# Fitting an antibody to a charged loop surface of a MOSC domain protein

A site made mostly of loops asks a binder to match exposed backbone as well as side chains. In the target considered here, a MOSC domain-containing protein from an Acidimicrobiia bacterium, one loop presented a large aromatic ring among polar groups, while another was crowded with positive charge. The binder was an antibody Fv, with its VH and VL chains each numbered sequentially.

Target sequence: MAHVTGIHISEDTWPGRPHSVEEVEAIAGQGLVGDRKFGARRQISIVSTEELDEAAAKLGDAIPMGSTRRQITISEGRFTREPGSAIRLGDVVVEVAGDCSPCDEMEESVGPGARAALVQLGGVVGAIVEGGVIRVGDPVEFE

Starting design: VH: DVQLQESGPSLVKPSQTLSLTCSVTGDVDEDDKRSWIRKFPGNRLEYMGYVNYNGSAYYNPSLKSRISITRDTSKNQYYLDLNSVTTEDTATYYCANDGFKYWGQGTLVTVSA VL: DIVLTQSPATLSVTPGNSVSLSCRASQSVSESLHWYQQKSHESPRLLIKYASERLSGIPSRFRGRGRGTRFRLSINSVETEDFGMYFCQQSKNFDLTFGGGTKLEIK

This is the structural model for those sequences.
């Protein structure tokens, strides 16, 4: 059964290094409270350890949790990247908006070759449609 | 990769409003903060402020009463308005993305009667 | 405001030699200190973020170090393309500030 394995946020005024937290409040239509992207168009990013393990195999190196700069890490599952599907994180509901494309900041964080390795394996971005608190260990459902 | 380009007048009279546009093209991340920086004669750089996707902004306190930074996400443009300019506002104005990895090429604005 | 003082103002060097540029903050900025190169008629180019993290594509001869109030940018075996202005910039708070710059010129 899929569950939340990590939550990473960045509180810096500058594109900073994410740090792990045990829980975070999600506000519908806004984002994760305390994260520098609060109020951004892409309200939440979610990555799966199952997809990251495949990317790590392609990269030939480990991908540490949080190094992809995605906010929510879940234990397993493969994402549909078509807009409109939903992911439940405990009581919080996320409507998927699309692929979380690998970027230069992510490659700088993970290492050389990560951009290619994470194509279609780097998670999804979405909008929070039902808010609440997301906690490490929360059950994850694909709806 | 992202390209930024400043546009606007090169000459502004004292007491008028300096208005500049930054056009953003390429692999645009709409969630990047959109910043303005200026460089005075003598190589002094000054951060002016930013605007977020949702329109909220931060302004350098030294400019707070005179500055406005706004954006039009549908055009991938954002704007600088600096009111009540003096000759001390003569500078090269740059737009830059979040983290200042990408900069426009800069536009010199001279404030002169 | 956090004042950043760069020294020396001008540094003359023969290509192939190594140099070290200094940036001092008036109060601690932890590791929130970044380095830029600016050549004549060009925009600033970010080289190093967070004191020591080189951006992709920046040659390994550029090395940053420091924490708190004292920071250095080293350039090992200076090449002719390295001449120009170097600025430090802090991001400890929203009121971002830049140093006055160091001019690196050919000896």
């Amino acid at each position: 059964m899929a569950h939340v394995t990590g939550i990473h946020i960045s509180e810096d005024t500058w594109p900073g290094r994410p740090h792990s937290v045990e829980e975070v409040e999600a506000i519908a239509g806004q984002g994760l409270v305390g994260d520098r992207k609060f109020g951004a168009r892409r309200q939440i990013s979610i990555v799966s350890t199952e997809e990251l393990d495949e990317a790590a195999a392609k990269l030939g190196d480990a991908i540490p949790m949080g190094s992809t700069r995605r906010q929510i890490t879940i234990s397993e599952g493969r994402f549909t990247r078509e807009p409109g599907s939903a992911i439940r994180l405990g009581d919080v509901v996320v409507e998927v908006a699309g692929d979380c494309s690998p970027c230069d900041e992510m490659e700088e964080s993970v290492g050389p070759g990560a951009r290619a390795a994470l194509v279609q394996l780097g998670g999804v971005v979405g909008a929070i449609v039902e808010g609440g608190v997301i906690r490490v260990g929360d059950p994850v459902e694909f709806e | 990769d992202v390209q930024l380009q400043e546009s606007g007048p090169s000459l502004v009279k004292p007491s008028q409003t300096l208005s500049l546009t930054c056009s953003v093209t390429g692999d645009v991340d709409e969630d990047d903060k959109r910043s303005w920086i200026r460089k005075f004669p003598g190589n002094r750089l000054e951060y002016m402020g930013y605007v977020n996707y949702n329109g909220s902004a931060y302004y350098n306190p030294s400019l707070k009463s005179r500055i406005s930074i706004t954006r039009d996400t549908s055009k991938n443009q954002y704007y600088l308005d600096l009111n009540s300019v003096t000759t001390e506002d003569t500078a090269t104005y740059y737009c830059a993305n979040d983290g200042f990895k990408y900069w426009g090429q800069g536009t010199l604005v001279t404030v002169s009667a | 405001d956090i004042v950043l003082t760069q020294s020396p103002a001008t540094l003359s060097v023969t290509p192939g030699n190594s140099v070290s540029l200094s940036c001092r903050a008036s109060q601690s900025v932890s590791e929130s200190l970044h380095w830029y190169q600016q050549k004549s008629h060009e925009s600033p180019r970010l080289l190093i973020k967070y004191a020591s993290e080189r951006l992709s594509g920046i040659p390994s001869r550029f090395r940053g170090r420091g924490r708190g109030t004292r920071f250095r940018l080293s350039i090992n075996s200076v090449e002719t393309e390295d001449f120009g202005m170097y600025f430090c910039q802090q991001s400890k708070n929203f009121d971002l500030t830049f140093g006055g710059g160091t001019k690196l010129e050919i000896k």

All structures and outcomes below are model predictions, and experiments might show different effects on binding.

In the starting model, VL and CDR-H3 surrounded target Trp14, while acidic VH residues faced target Arg36, Arg41 and Arg42. Each trial was compared with the baseline, the best design up to that point. Binder residues are marked VH or VL.

## The heavy-chain loops and the basic patch

Trial 1 made the change VH Glu30Asp in CDR-H1, shortening a side chain that formed a salt bridge with target Arg41. The predicted effect was positive, and this design became the baseline. VH Asp30 only grazed target Lys37, and VH Asp31 lost contacts with target Ala40 and the backbone of Arg41 and Arg42. However, VH Asp32 now paired with target Lys37, VH Asn52 hydrogen-bonded to the backbone of target Phe38, and VH Asn54 to target Gln30. The benefit probably came from the way the neighbouring residues settled.

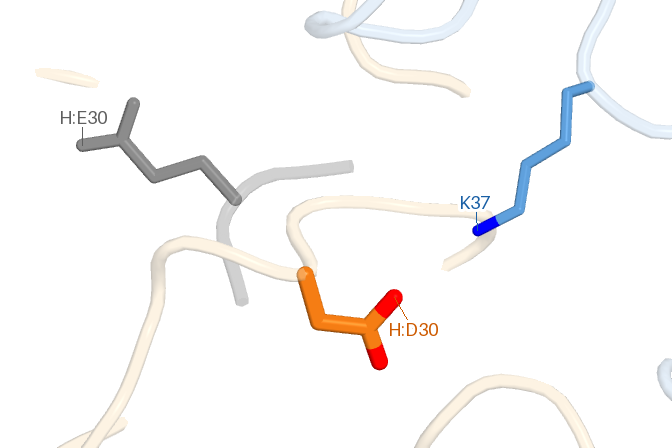
VH Glu30Asp near target Lys37, with the old binder laid onto the new pose, the old side chain in gray, the new in orange and target residues in blue. Dashes in these pictures mark polar contacts in a single prediction; only those that persist from model to model count as bonds in the text.

Trial 2 combined VH Ser56Gly, at a CDR-H2 position without steady target contact, with VH Asp98Glu in CDR-H3, where the aspartate lay against target Pro15 and paired with Arg36. The modelled interaction got weaker, and the baseline stayed. No reliable pose emerged, so neither a more flexible backbone nor a longer acid could be singled out as the cause.

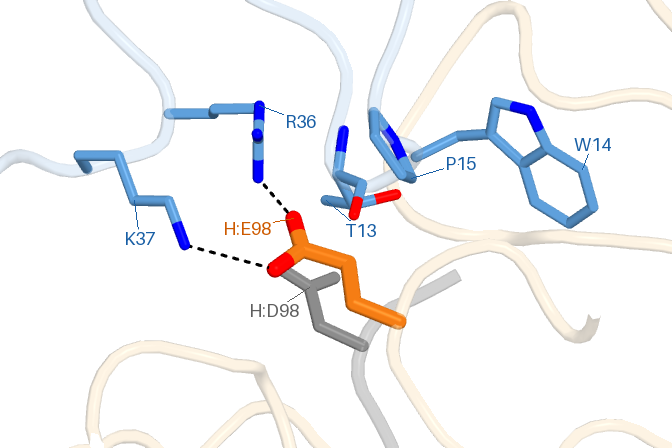
VH Asp98Glu with target Thr13, Trp14, Pro15, Arg36 and Lys37.

## The light chain beside target Asp12 and Thr13

In trial 3, VL Ser32Arg replaced a CDR-L1 residue with no lasting contact, and VL Asn93Gly a CDR-L3 residue that only brushed target Thr13. Together they were expected to enhance affinity, and both were carried forward. VL Arg32 rested against target Asp12 in a salt bridge, and the backbone of VL Gly93 hydrogen-bonded to target Thr13. A long cation could plausibly reach an acid that serine could not, and glycine may have let the backbone approach, but their contributions were not separated.

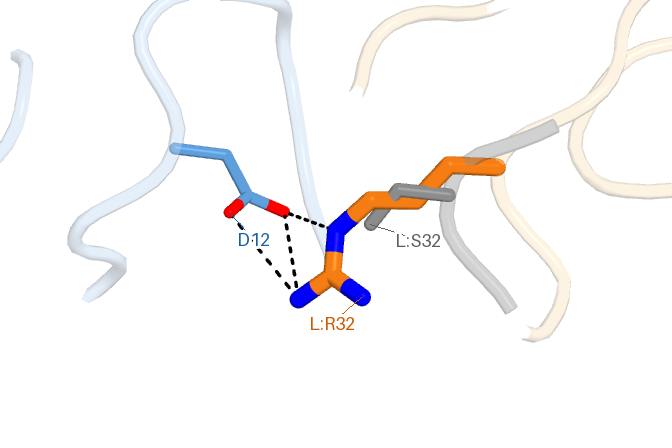
VL Ser32Arg with target Asp12.

## CDR-H2, CDR-H3 and their neighbours

Trial 4 introduced VH Tyr53Gln and VH Asn54Tyr in CDR-H2. The tyrosine had packed against target Ala40 and Arg41, while the asparagine had hydrogen-bonded to target Gln30 and met Gly39 through packing and a backbone hydrogen bond. The predicted effect was strongly negative, and both were discarded. The variant could not be placed with confidence. Removing one ring and adding another beside the target backbone may have spoiled a close fit.

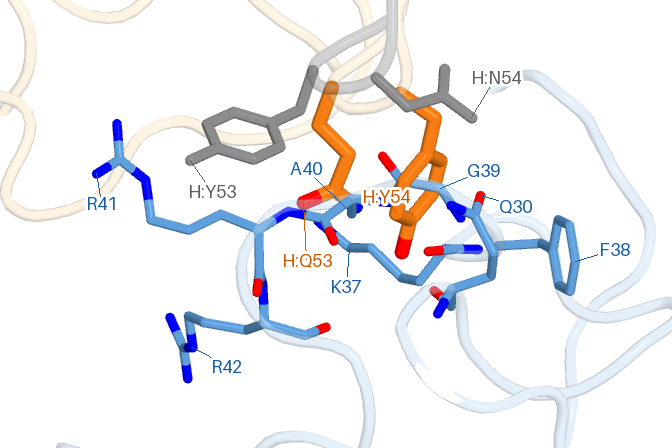
VH Asn54Tyr and Tyr53Gln laid onto the earlier pose, with target Gln30 and Lys37 through Arg42.

VH Tyr53Gln returned in trial 5, alongside VH Gly99Trp and VL His34Leu. The CDR-H3 glycine had lightly touched target Trp14 and Pro15, and the CDR-L1 histidine had packed against Trp14. The modelled interaction became much weaker, leaving the baseline in place. VH Gln53 kept the tyrosine's packing partners and bonded to the backbone of target Arg41, VH Trp99 contacted target Trp14, Asp104, Glu105 and Glu108, and VL Leu34 lay against target Pro15. The pose shifted, and despite new salt bridges, VH Asn52 and Asn54 lost their hydrogen bonds to the target. The added bulk may have displaced the binder, although no change was tested alone.

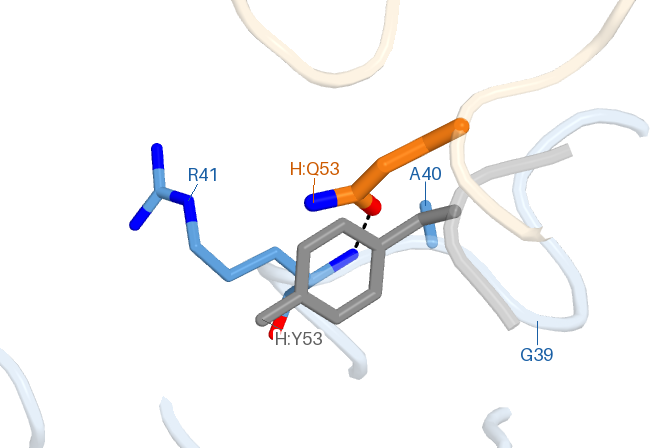
VH Tyr53Gln with target Gly39, Ala40 and Arg41.

Trial 6 tested VH Asp98Glu by itself, again replacing the aspartate that contacted target Pro15 and Arg36. This change was expected to reduce affinity and was not kept. The glutamate preserved both contacts and added a salt bridge to target Lys37, while VH Asp31 gained one to target Arg42. These contacts did not explain the loss; the longer side chain may have been strained or costlier to immobilize.

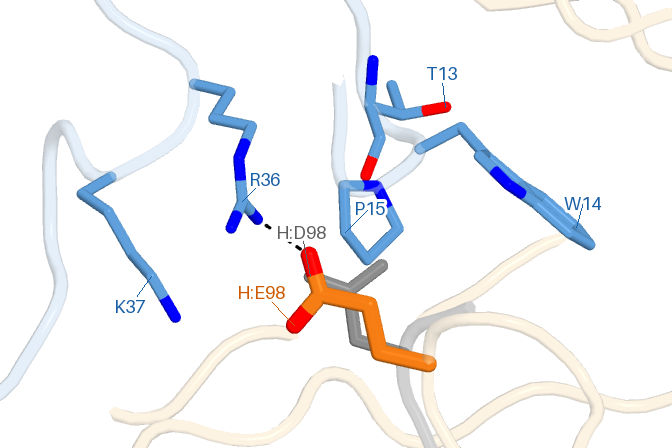
VH Asp98Glu with target Thr13 through Pro15, Arg36 and Lys37.

## CDR-L3 and the facing heavy-chain loops

Trial 7 made the change VL Phe94Lys, removing a ring that packed against target Thr13. Predicted binding was essentially unchanged, so the baseline stood. The lysine made little contact with target Thr13, but VH Tyr50 moved against it. Hydrogen bonds from VL Tyr50 to target Gly16 and from VL Gly93 to target Thr13 disappeared. The ring seemed dispensable, perhaps because another could cover the threonine.

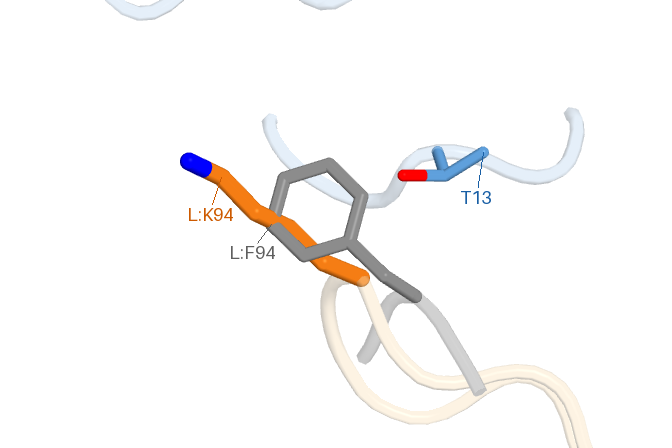
VL Phe94Lys with target Thr13.

Trial 8 brought together VH Asn54Leu, VH Gly99Phe and VL Leu96Met. The original residues had, respectively, bonded to target Gln30 and Gly39, skimmed Trp14 and Pro15, and packed against Trp14. The predicted effect was strongly negative, and none was retained. With no dependable pose, the cause remained uncertain. Crowding at VH position 99 would be consistent with trial 5, but losing the amide at VH position 54 or reshaping VL position 96 could also have mattered.

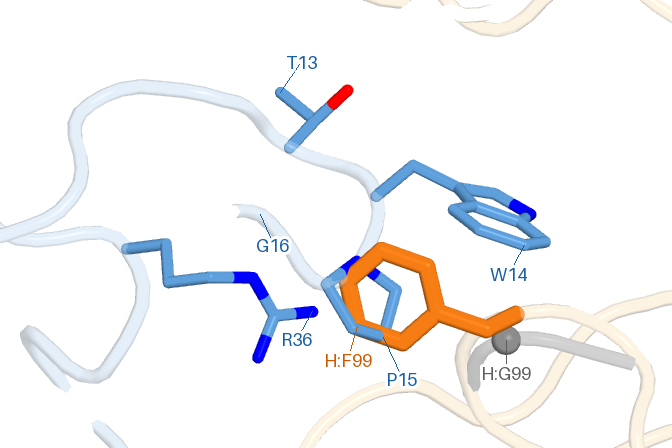
VH Gly99Phe laid onto the earlier pose, with target Thr13 through Gly16 and Arg36.

Trial 9 combined VH Asn54Gln, VL Phe94Lys and VL Asp95Asn. The asparagine had contacted target Gln30 and Gly39, the phenylalanine target Thr13, and the aspartate nothing consistently. The modelled interaction got stronger, and all three entered the baseline. VH Gln54 kept the contacts with target Gly39 and hydrogen-bonded to the backbone of Gly29 in place of Gln30. The rearrangement seen in trial 7 recurred, VL Asn95 stayed clear of the target, and VH Asp98 gained a salt bridge to target Lys37. Since VL Phe94Lys alone had been neutral, the longer amide or the removal of a negative charge may have helped, though neither was isolated.

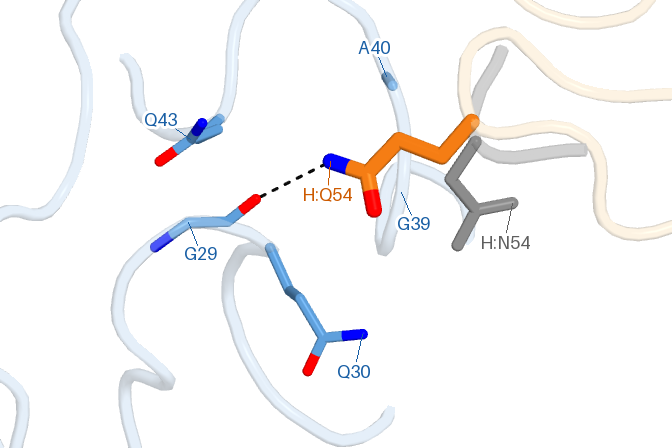
VH Asn54Gln with target Gly29, Gln30, Gly39, Ala40 and Gln43.

## Charged side chains across the interface

In trial 10, VH Lys33Leu replaced a CDR-H1 lysine that hydrogen-bonded to the backbone of target Arg36 while sitting near its positive charge. The change was expected to enhance affinity and was carried forward. The leucine touched target Thr13 and Arg36 only lightly. VH Asp30 paired with target Arg41 in place of VH Asp29, VH Asp31 gained contacts with target Lys37 and Ala40, and VH Lys101 lost its salt bridge to target Asp104. Relief of repulsion probably outweighed the lost hydrogen bond.

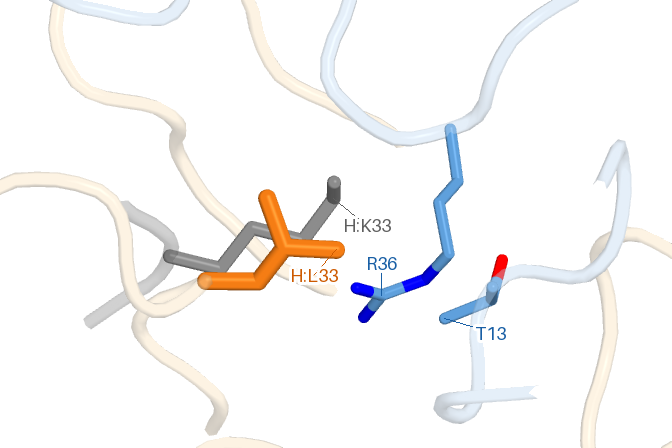
VH Lys33Leu with target Thr13 and Arg36.

Trial 11 made the change VL Lys92Arg at a CDR-L3 position in marginal contact with target Asp12. The predicted effect was neutral, and the lysine stayed. The arginine was equally peripheral, and VL Tyr50 lost its packing against target Gly16. Exchanging cations apparently mattered little where neither formed a salt bridge.

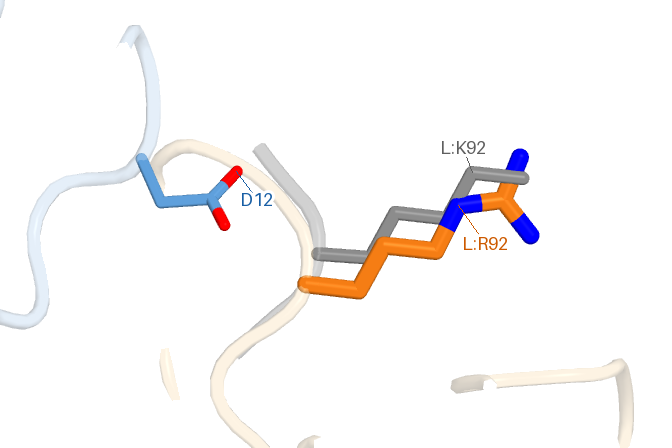
VL Lys92Arg with target Asp12.

Trial 12 revisited VH Asp98Glu, now that the aspartate lay against target Pro15 and paired with both Arg36 and Lys37. The modelled interaction became much weaker, and the change was dropped. The glutamate kept the same partners. Elsewhere, a few contacts formed, but VH Tyr47 left target Thr13, VH Gln54 lost its bond to the backbone of target Ala40, and VL Gly93 lost its bond to target Asp12. The extra methylene may have disturbed the fit of neighbouring loops.

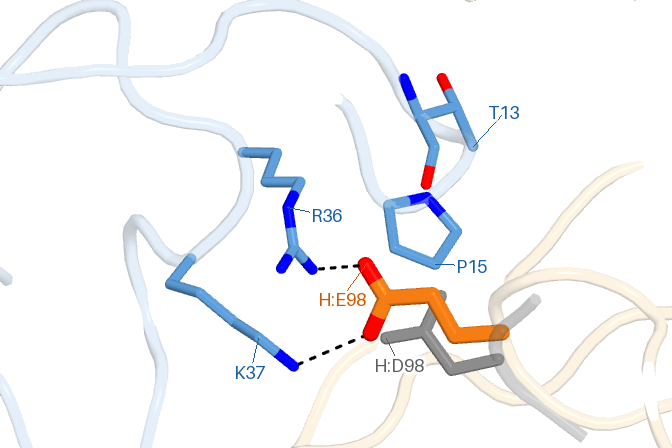
VH Asp98Glu with target Thr13, Pro15, Arg36 and Lys37.

Trial 13 tested VH Asp31Asn in CDR-H1. The aspartate packed against target Ala40 and Arg41, hydrogen-bonded to Lys37 and the backbone of Arg41 and Arg42, and formed a salt bridge with Arg42. The predicted effect was negative, so the baseline held. The asparagine preserved the hydrogen bonds, but target Arg42 lost its salt bridges to both this position and VH Asp29. With size nearly constant, the missing charge was the likely cause.

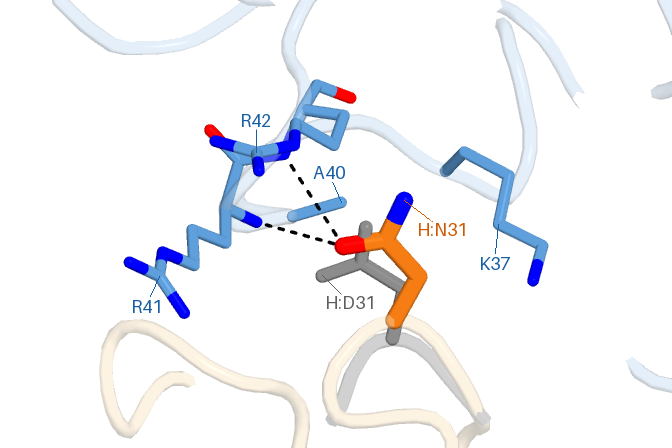
VH Asp31Asn with target Lys37, Ala40, Arg41 and Arg42.

Trial 14 replaced the same aspartate, with its contacts to target Lys37 and Ala40 through Arg42, by the change VH Asp31Tyr. This was expected to reduce affinity greatly and was rejected. No trustworthy pose was found. Tyrosine also lacked the charge, and its ring was probably too large to sit so near the target backbone.

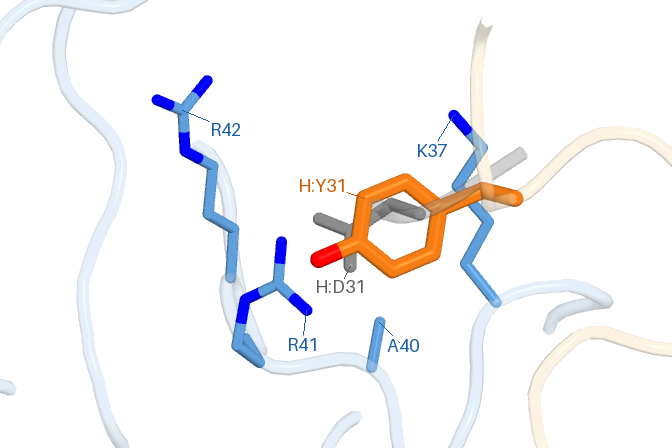
VH Asp31Tyr with target Lys37, Ala40, Arg41 and Arg42.

## The resulting design and the demands of the site

The best design came from trial 10. It carried VH Glu30Asp, Lys33Leu and Asn54Gln, with VL Ser32Arg, Asn93Gly, Phe94Lys and Asp95Asn. Its interface was modelled with confidence, and its predicted binding was much stronger than that of the start.

Final design: VH: DVQLQESGPSLVKPSQTLSLTCSVTGDVDDDDLRSWIRKFPGNRLEYMGYVNYQGSAYYNPSLKSRISITRDTSKNQYYLDLNSVTTEDTATYYCANDGFKYWGQGTLVTVSA VL: DIVLTQSPATLSVTPGNSVSLSCRASQSVSERLHWYQQKSHESPRLLIKYASERLSGIPSRFRGRGRGTRFRLSINSVETEDFGMYFCQQSKGKNLTFGGGTKLEIK

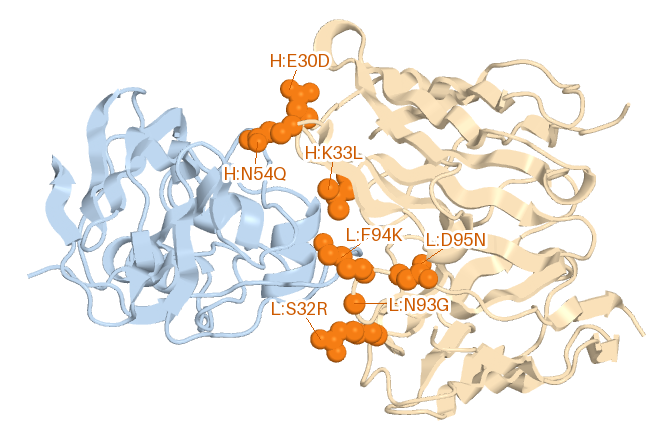
The final complex, with the target in pale blue, the binder in pale orange and side chains that differ from the start as orange spheres.

At the target's basic patch, the predictions favored short acids: aspartate at VH 30 facing Arg41, at VH 31 facing Arg42, and at VH 98 facing Arg36 and Lys37, with uncharged leucine nearby at VH 33. The best models placed VH Tyr53 against target Ala40 and Arg41, and an amide at VH 54 along the target backbone. They enclosed target Trp14 with VH Phe100 and VL His34, Tyr50 and Leu96, and paired VL Arg32, Lys49 and Glu53 with target Asp12, Glu108 and Arg17, respectively, although none of these was tested alone.

The predictions argued against lengthening VH Asp98, neutralizing or enlarging VH Asp31, and keeping a cation beside target Arg36. Less certainly, since the evidence came from combined changes, they disfavored large rings at VH 99, hydrophobic residues at VH 54 and the loss of VH Tyr53.